# Antibody changes against a phage tail assembly protein

Our target is a phage tail assembly protein from Acetobacter fabarum.

Here is its sequence: EENARRKQDEEPECPESLILLFTPPIEAVNQSFSEIALREPVVSERRKYKATESRGSFADFLQAEIDLVSAISGWPMAAVLKMPISKFAKGADYLTGFFMTGHQTGNPSQPI

And here is our starting antibody Fv, numbered sequentially along each chain: VH: EVQLQQSGPELEKPGASVKISCMASGYISKFIFINWVKQSNGKSLEWIGNIVLADGSTRYNQKFKDKATLTVDKSSSTAYMQLKSLTSEDSAVYYCARVRGPLAPLSGFNYWGQGTSVTVSS VL: DIVMTQSPATLSVTPGDRVSLSCRASQSVDENVHWYQQKSHESPRLLIKYGIRVGIPSRFSGSGSGSDFTLSINSVEPEDVGVYYCQNNNFDSSTFGSGTKLEIK

Folding the sequences together gives this model.
Amino acid sequence: EENARRKQDEEPECPESLILLFTPPIEAVNQSFSEIALREPVVSERRKYKATESRGSFADFLQAEIDLVSAISGWPMAAVLKMPISKFAKGADYLTGFFMTGHQTGNPSQPI
Amino acid sequence: EVQLQQSGPELEKPGASVKISCMASGYISKFIFINWVKQSNGKSLEWIGNIVLADGSTRYNQKFKDKATLTVDKSSSTAYMQLKSLTSEDSAVYYCARVRGPLAPLSGFNYWGQGTSVTVSS
Amino acid sequence: DIVMTQSPATLSVTPGDRVSLSCRASQSVDENVHWYQQKSHESPRLLIKYGIRVGIPSRFSGSGSGSDFTLSINSVEPEDVGVYYCQNNNFDSSTFGSGTKLEIK
């Protein structure tokens, strides 16, 4: 429809995937990790994130983000915990961006 | 919904102090960083500092550490900024702004208050 | 102590033009650059963080890493009038650029 055309010009800019590179690679569990691939979360992943986040502590917020990154990337927890915090922050911001109701309208006024 | 509601405009004389409030609603959090930003002449943006609602810990831009004092009232989810020894150079619009998650110092500011105008006249 | 230098200071364009706004950091800031739009009489609005759009039209995009960053608008519309700011954040500090005013001829 013509309304959808206008919305497409304003569609959320969460790219279908986000690739982060690590130089030097992250070493964990006798493996080397040089690339993490993230994608839009599915419903069950959002539900699990909200269950953990809803506990309300800083540790719960951080744990919810850590669990999400690990689950979506397939990286073992030990590798995720060794990520530089700037890289982790970018990945977590990307993933949780899909949970904001306002970003699909171009206005992030209604975060989770 | 998340909102940051700031206190109203202030008109003060040189040498006075002013205290601006920023009430966060729509979120129950110990671990939100409330950032304060000065906008001079309708354009120049300067970060003043931030405060963690959970424990009141603060970080200041060195330029403002002797001018601004940041505090919180956790029970009302309200952050405060006090500006002391006002001069005409303190005339500006002051914003509070926050991020969404626990890694706030690195992230962009998703939510902004409406701004509080402070005018210092001689 | 990071300085964010924006150019140009003012950019006058015709609707439909492709434009690029520059932001340069005085030292490498990795990918830690965020972009805001401020329209007249409004608070700043976050457009892009870490080069990722935050619920804004697809005509906006951010690029760059290290010290040179660009905000691009591939087809300017009249509602894009405003001042655009880049920002770098660290644990201890935050620094904004001086802004680029976008206006329609």

Nothing here is measured in a laboratory: structures and binding effects alike are computed predictions.

## Candidate 1

We begin with light-chain Y to F at position 50, and predicted affinity rises. Tyrosine rests against target K90 and D93. Phenylalanine rests against K90 and A89, keeping the backbone hydrogen bond to K90, and light-chain I52 now reaches target P15. A ring without its hydroxyl may better suit the nonpolar surface around A89. This becomes the reference, our best design so far and the base for the next change.

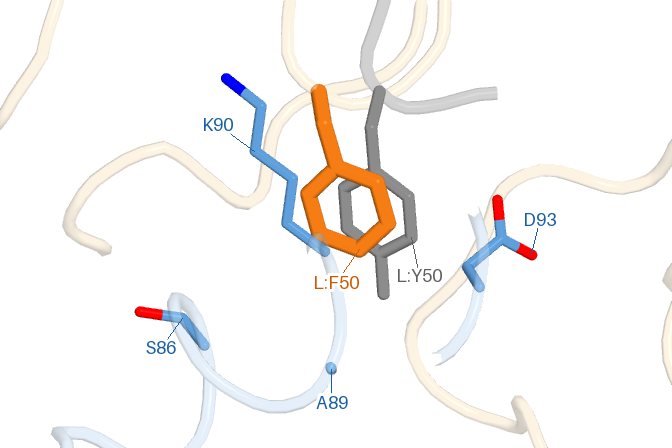
Light-chain Y to F at position 50, with the old side chain gray, the new one orange, and target S86, A89, K90 and D93 blue. Here and below, any dashes link polar atoms that lie close in one sampled model; some don't hold up in repeat predictions, and the text doesn't count them.

## Candidate 2

Heavy-chain N to Q at position 110, in CDR-H3, is predicted to be neutral. Asparagine only grazes target E13, while the longer glutamine hydrogen-bonds to it. But light-chain I52 loses target P15 and L18, which may offset that bond and some new packing elsewhere. We keep the reference.

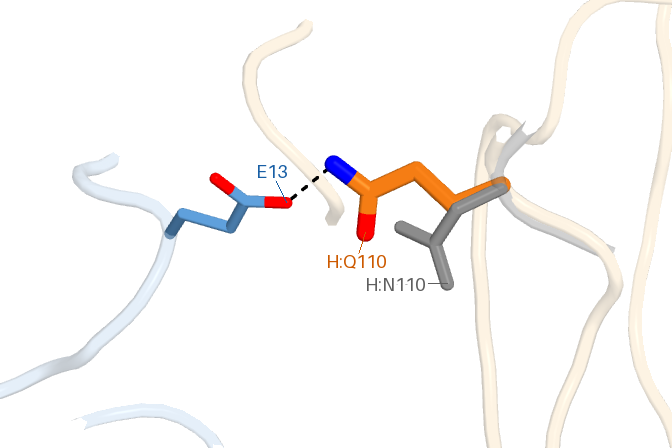
Heavy-chain N to Q at position 110, with target E13.

## Candidate 3

Now take heavy-chain Y to Q at position 27 with light-chain K to H at position 49. Predicted affinity falls sharply. In the reference, heavy-chain Y27 has no stable contact, but light-chain K49, a framework residue, forms salt bridges with target E13 and D93. The candidate cannot be placed reliably, so we can only suspect that the shorter, mostly uncharged histidine fails to replace them.

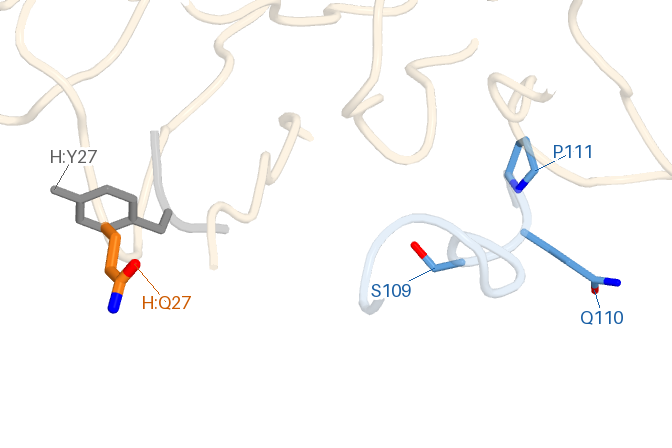
Heavy-chain Y to Q at position 27, with target S109, Q110 and P111.

## Candidate 4

With heavy-chain P to I at position 102 and light-chain R to W at position 53, the antibody is predicted to bind more weakly. The proline lies against target F61, and the arginine makes a salt bridge to target E11 that tryptophan cannot form. That is a plausible cost, but the new binding geometry is uncertain, and either change could be responsible.

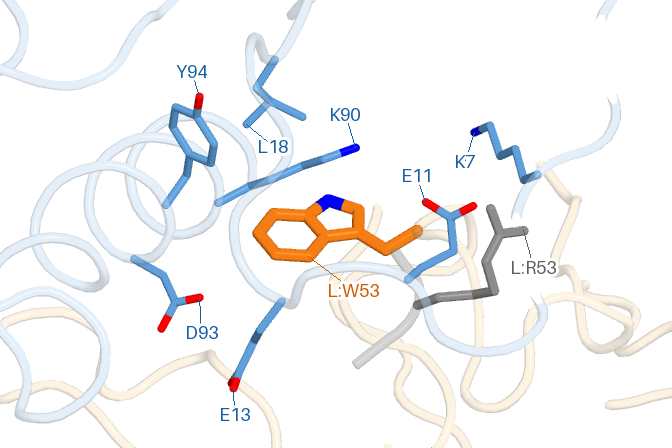
Light-chain R to W at position 53, overlaid on the reference pose, with target residues including E11, E13 and L18.

## Candidate 5

Next, heavy-chain N to T at position 110 joins light-chain R to H at position 53, and the pair is predicted to be deleterious. Neither new residue holds a lasting contact: the faint touch on target E13 and the salt bridge to E11 both disappear, and the antibody shifts. Both replacements of this arginine suggest that its charge matters, though neither is tested alone.

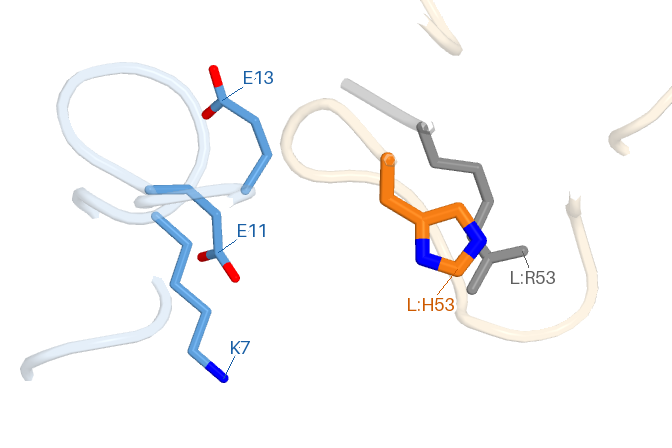
Light-chain R to H at position 53, with target K7, E11 and E13.

## Candidate 6

What about heavy-chain Y to R at position 27 with light-chain K to R at position 49? Predicted affinity falls. Heavy-chain position 27 still has no stable partner, and light-chain R49 keeps the salt bridge to target D93 but loses E13. As the antibody moves, heavy-chain R100 and light-chain V54 also lose E13, and light-chain D30 loses its packing against target K87. Keeping the charge, it seems, does not guarantee keeping the network.

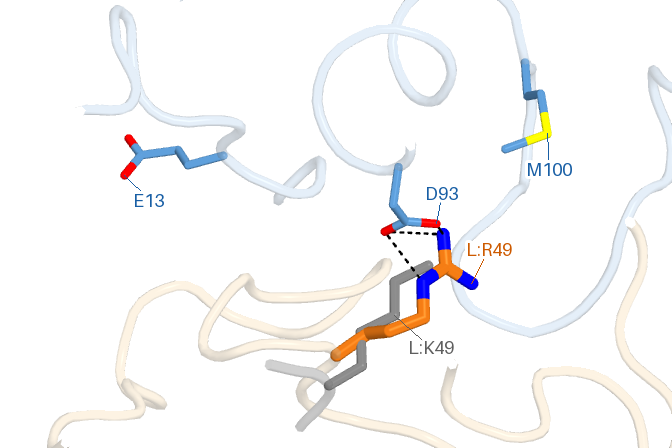
Light-chain K to R at position 49, with target E13, D93 and M100.

## Candidate 7

Heavy-chain S to P at position 29 is predicted to be beneficial. Serine only brushes target E53, and proline makes no persistent contact, so look next door: heavy-chain K30 gains a hydrogen bond to the backbone of target G56. Proline restricts backbone motion and may hold CDR-H1 in a helpful shape. We carry this forward as the reference.

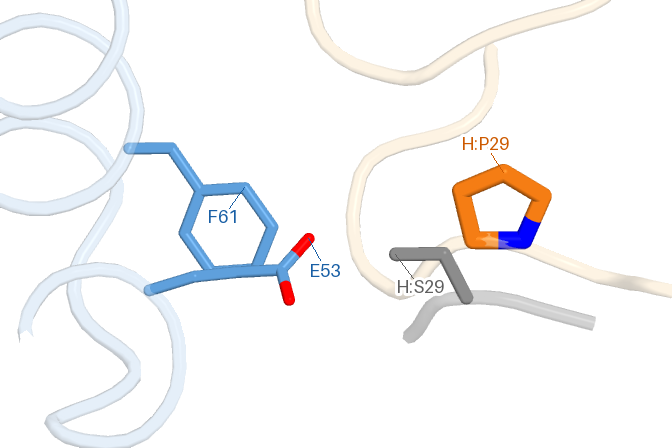
Heavy-chain S to P at position 29, with target E53 and F61.

## Candidate 8

Here the heavy chain takes F to H at position 31 and P to R at position 102, and is predicted to bind more weakly. Like phenylalanine, histidine sits against target S57, F58 and F61, and it hydrogen-bonds to the G56 backbone. Arginine replaces proline's glancing contacts with a salt bridge to target E53 and packing against F61. Those gains don't explain the result; perhaps burying polar groups on this aromatic patch costs more than they return.

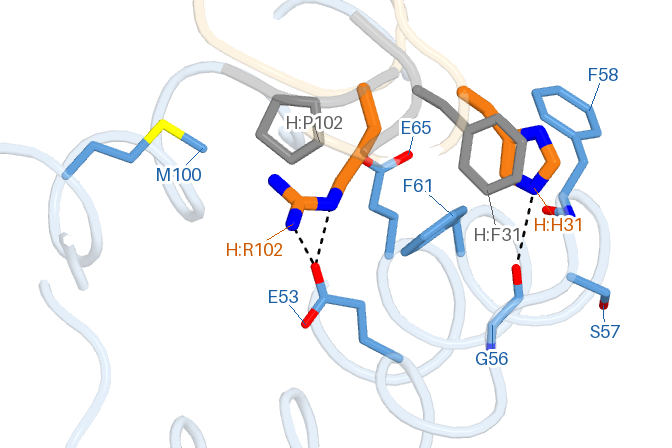
Heavy-chain F to H at position 31 and P to R at position 102, with target residues including E53, G56, F58 and F61.

## Candidate 9

Heavy-chain L to F at position 103 leaves predicted affinity about level. Leucine nestles among target F58, F61, L62 and E65. Phenylalanine retains only E65, and light-chain F91 loses target I85. These losses don't account for the neutral result, and leucine stays.

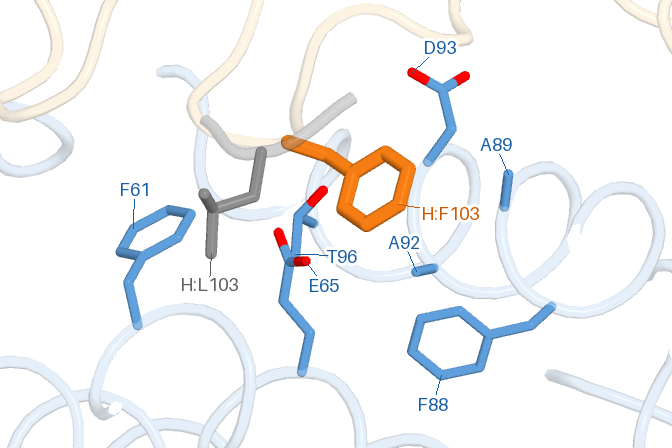
Heavy-chain L to F at position 103, with target residues including F61, E65 and F88.

## Candidate 10

In CDR-L3, light-chain F to L at position 91 is predicted to be neutral. Both side chains lean on target I85, suggesting that this hydrophobic contact does not require a ring. The reference stands.

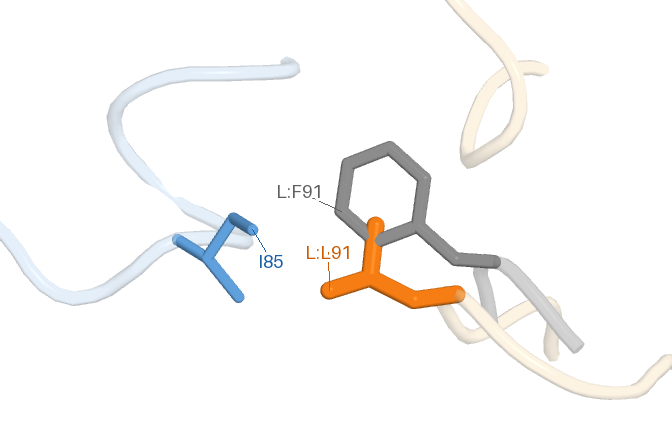
Light-chain F to L at position 91, with target I85.

## Candidate 11

With heavy-chain G to M at position 101, predicted affinity hardly moves. Glycine scarcely reaches target M100, whereas methionine lies against both T96 and M100. The cost of ordering a flexible side chain may cancel the added packing. We keep glycine.

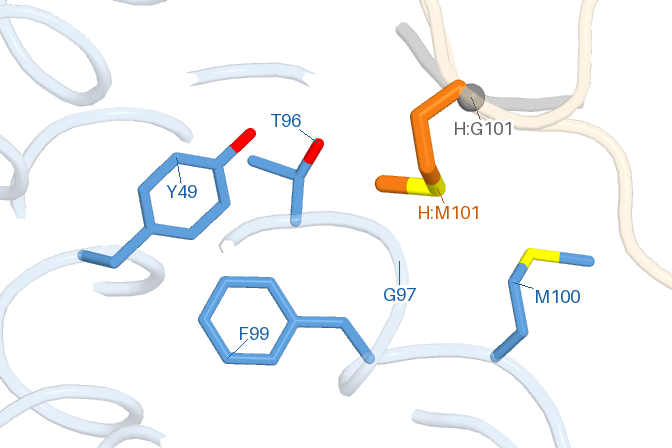
Heavy-chain G to M at position 101, with target residues including T96 and M100.

## Candidate 12

Now we make light-chain F to L at position 50 and I to L at position 56, both in CDR-L2. This candidate is predicted to bind far more weakly. Light-chain F50 sits on target A89 and K90, while I56 merely skims target D9, E10 and E11. Losing the ring is the likelier cause, but the changes come together, and we have no trustworthy structure to check.

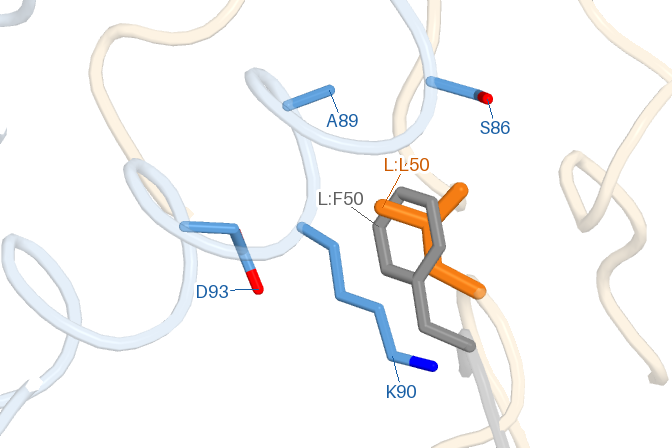
Light-chain F to L at position 50, with target S86, A89, K90 and D93.

## Candidate 13

Heavy-chain F to W at position 31, paired with light-chain I to E at position 52, is predicted to be deleterious. Tryptophan covers the same target residues as phenylalanine. Glutamate trades isoleucine's packing against target L18 and K90 for a salt bridge to K90. Packing also disappears between heavy-chain K30 and target F61, and between light-chain E31 and target K90. The bridge may not repay these losses, or the larger ring may disturb its neighbors.

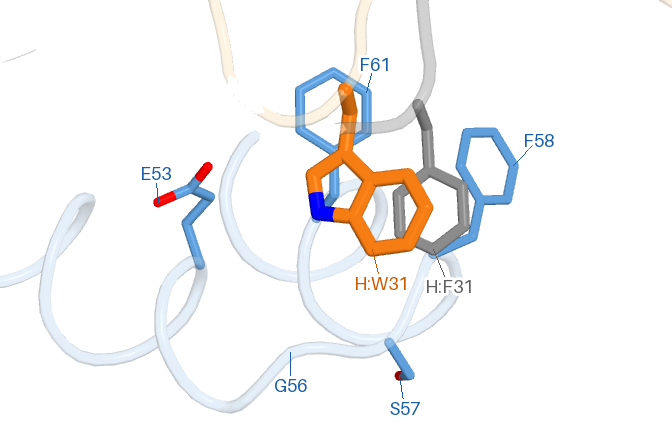
Heavy-chain F to W at position 31, with target E53, G56, S57, F58 and F61.

## Candidate 14

Combine heavy-chain Y to L at position 27 with light-chain F to H at position 50, and predicted affinity falls steeply. In the current reference, the tyrosine contacts target M100 and the phenylalanine covers target A89 and K90. No dependable binding geometry emerges. Polar histidine may suit that surface poorly, though losing the tyrosine could also contribute.

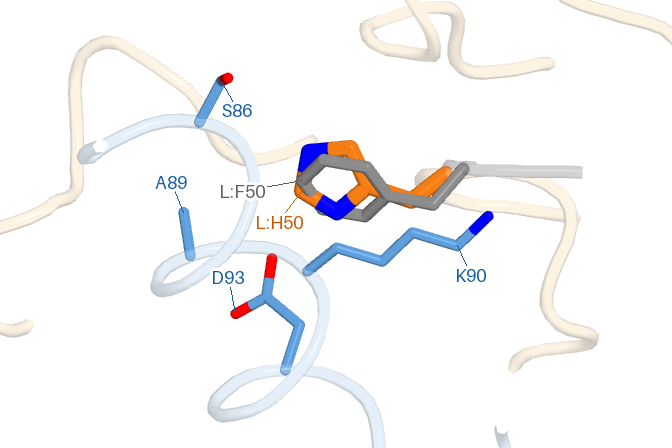
Light-chain F to H at position 50, with target S86, A89, K90 and D93.

## Candidate 15

With light-chain I to F at position 52 and I to W at position 56, the antibody is predicted to bind more weakly. Phenylalanine meets target L18 and K90, as isoleucine does, and tryptophan stays at the margin, just brushing target E10. The antibody shifts, perhaps to accommodate bulk that finds no new partners.

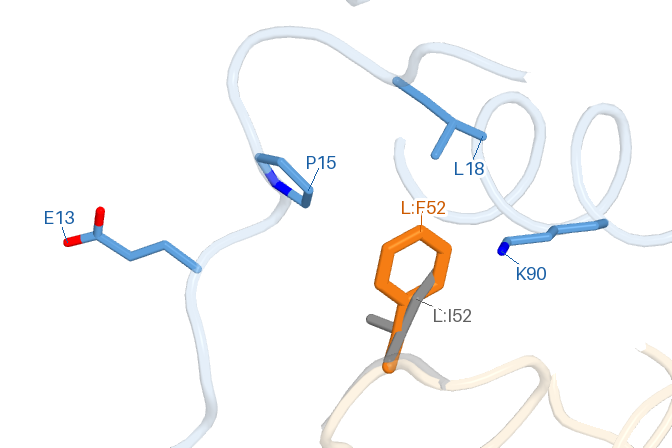
Light-chain I to F at position 52, with target E13, P15, L18 and K90.

## Candidate 16

Now take heavy-chain P to F at position 105 with light-chain N to V at position 32. This candidate is predicted to bind far more tightly. Proline has no regular partner, but phenylalanine reaches from CDR-H3 to target F58. In CDR-L1, valine settles against target S86, which asparagine only grazes, and the antibody repositions. Nonpolar side chains may be filling underused space, though we cannot divide the credit. Both changes enter the reference.

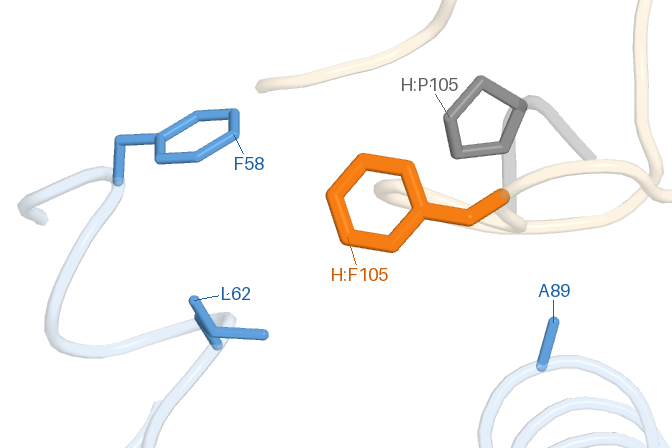
Heavy-chain P to F at position 105, with target F58, L62 and A89.

## Candidate 17

We revisit heavy-chain N to Q at position 110 in this new setting, and it is predicted to be neutral. Asparagine now has no stable contact, and glutamine only skims target E13, apparently too little to matter. The reference is unchanged.

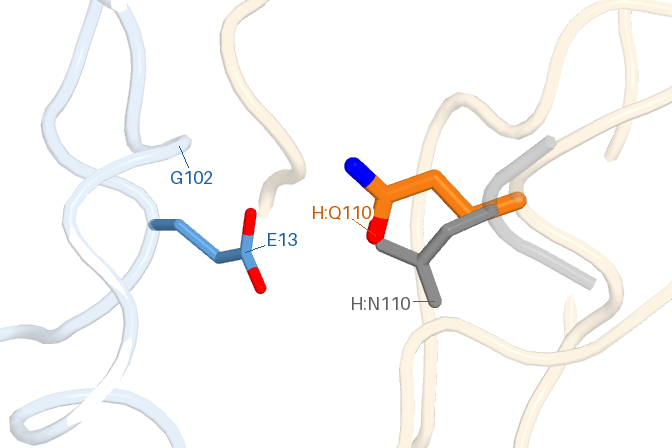
Heavy-chain N to Q at position 110, with target E13 and G102.

## What the predictions favor

Our best design is candidate 16, predicted to bind far more tightly than the start. It carries heavy-chain S to P at position 29 and P to F at position 105, plus light-chain N to V at position 32 and Y to F at position 50.

Here is its sequence: VH: EVQLQQSGPELEKPGASVKISCMASGYIPKFIFINWVKQSNGKSLEWIGNIVLADGSTRYNQKFKDKATLTVDKSSSTAYMQLKSLTSEDSAVYYCARVRGPLAFLSGFNYWGQGTSVTVSS VL: DIVMTQSPATLSVTPGDRVSLSCRASQSVDEVVHWYQQKSHESPRLLIKFGIRVGIPSRFSGSGSGSDFTLSINSVEPEDVGVYYCQNNNFDSSTFGSGTKLEIK

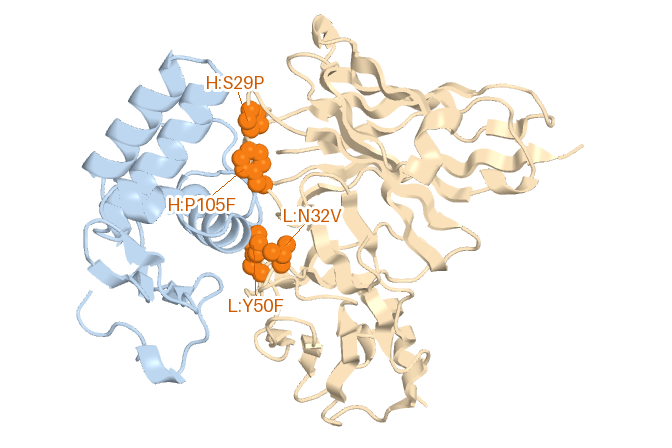
The whole final complex, with the target pale blue, the antibody pale orange, and side chains that differ from the start as orange spheres.

So what does this target want? The predictions favor hydrophobic cover for its helical patch around F58 and F61, supplied by heavy-chain F31, P102, L103 and F105. Nearby, they favor proline at heavy-chain position 29, with K30 bonding to the backbone of target G56.

Along target I85 to K90, they favor phenylalanine at light-chain position 50, with nonpolar side chains at light-chain positions 32, 52 and 91 and heavy-chain position 106. Matching charges surround this packing: heavy-chain R100 and light-chain K49 meet target D93, while light-chain D30 and E31 face target K87 and K90.

The predictions discourage polar replacements on the aromatic patch, charge or extra bulk at light-chain position 52, and replacing light-chain K49, F50 or R53, though all these warnings come from paired changes. And an added hydrogen bond or salt bridge is no promise of higher predicted affinity, so always ask what it displaces.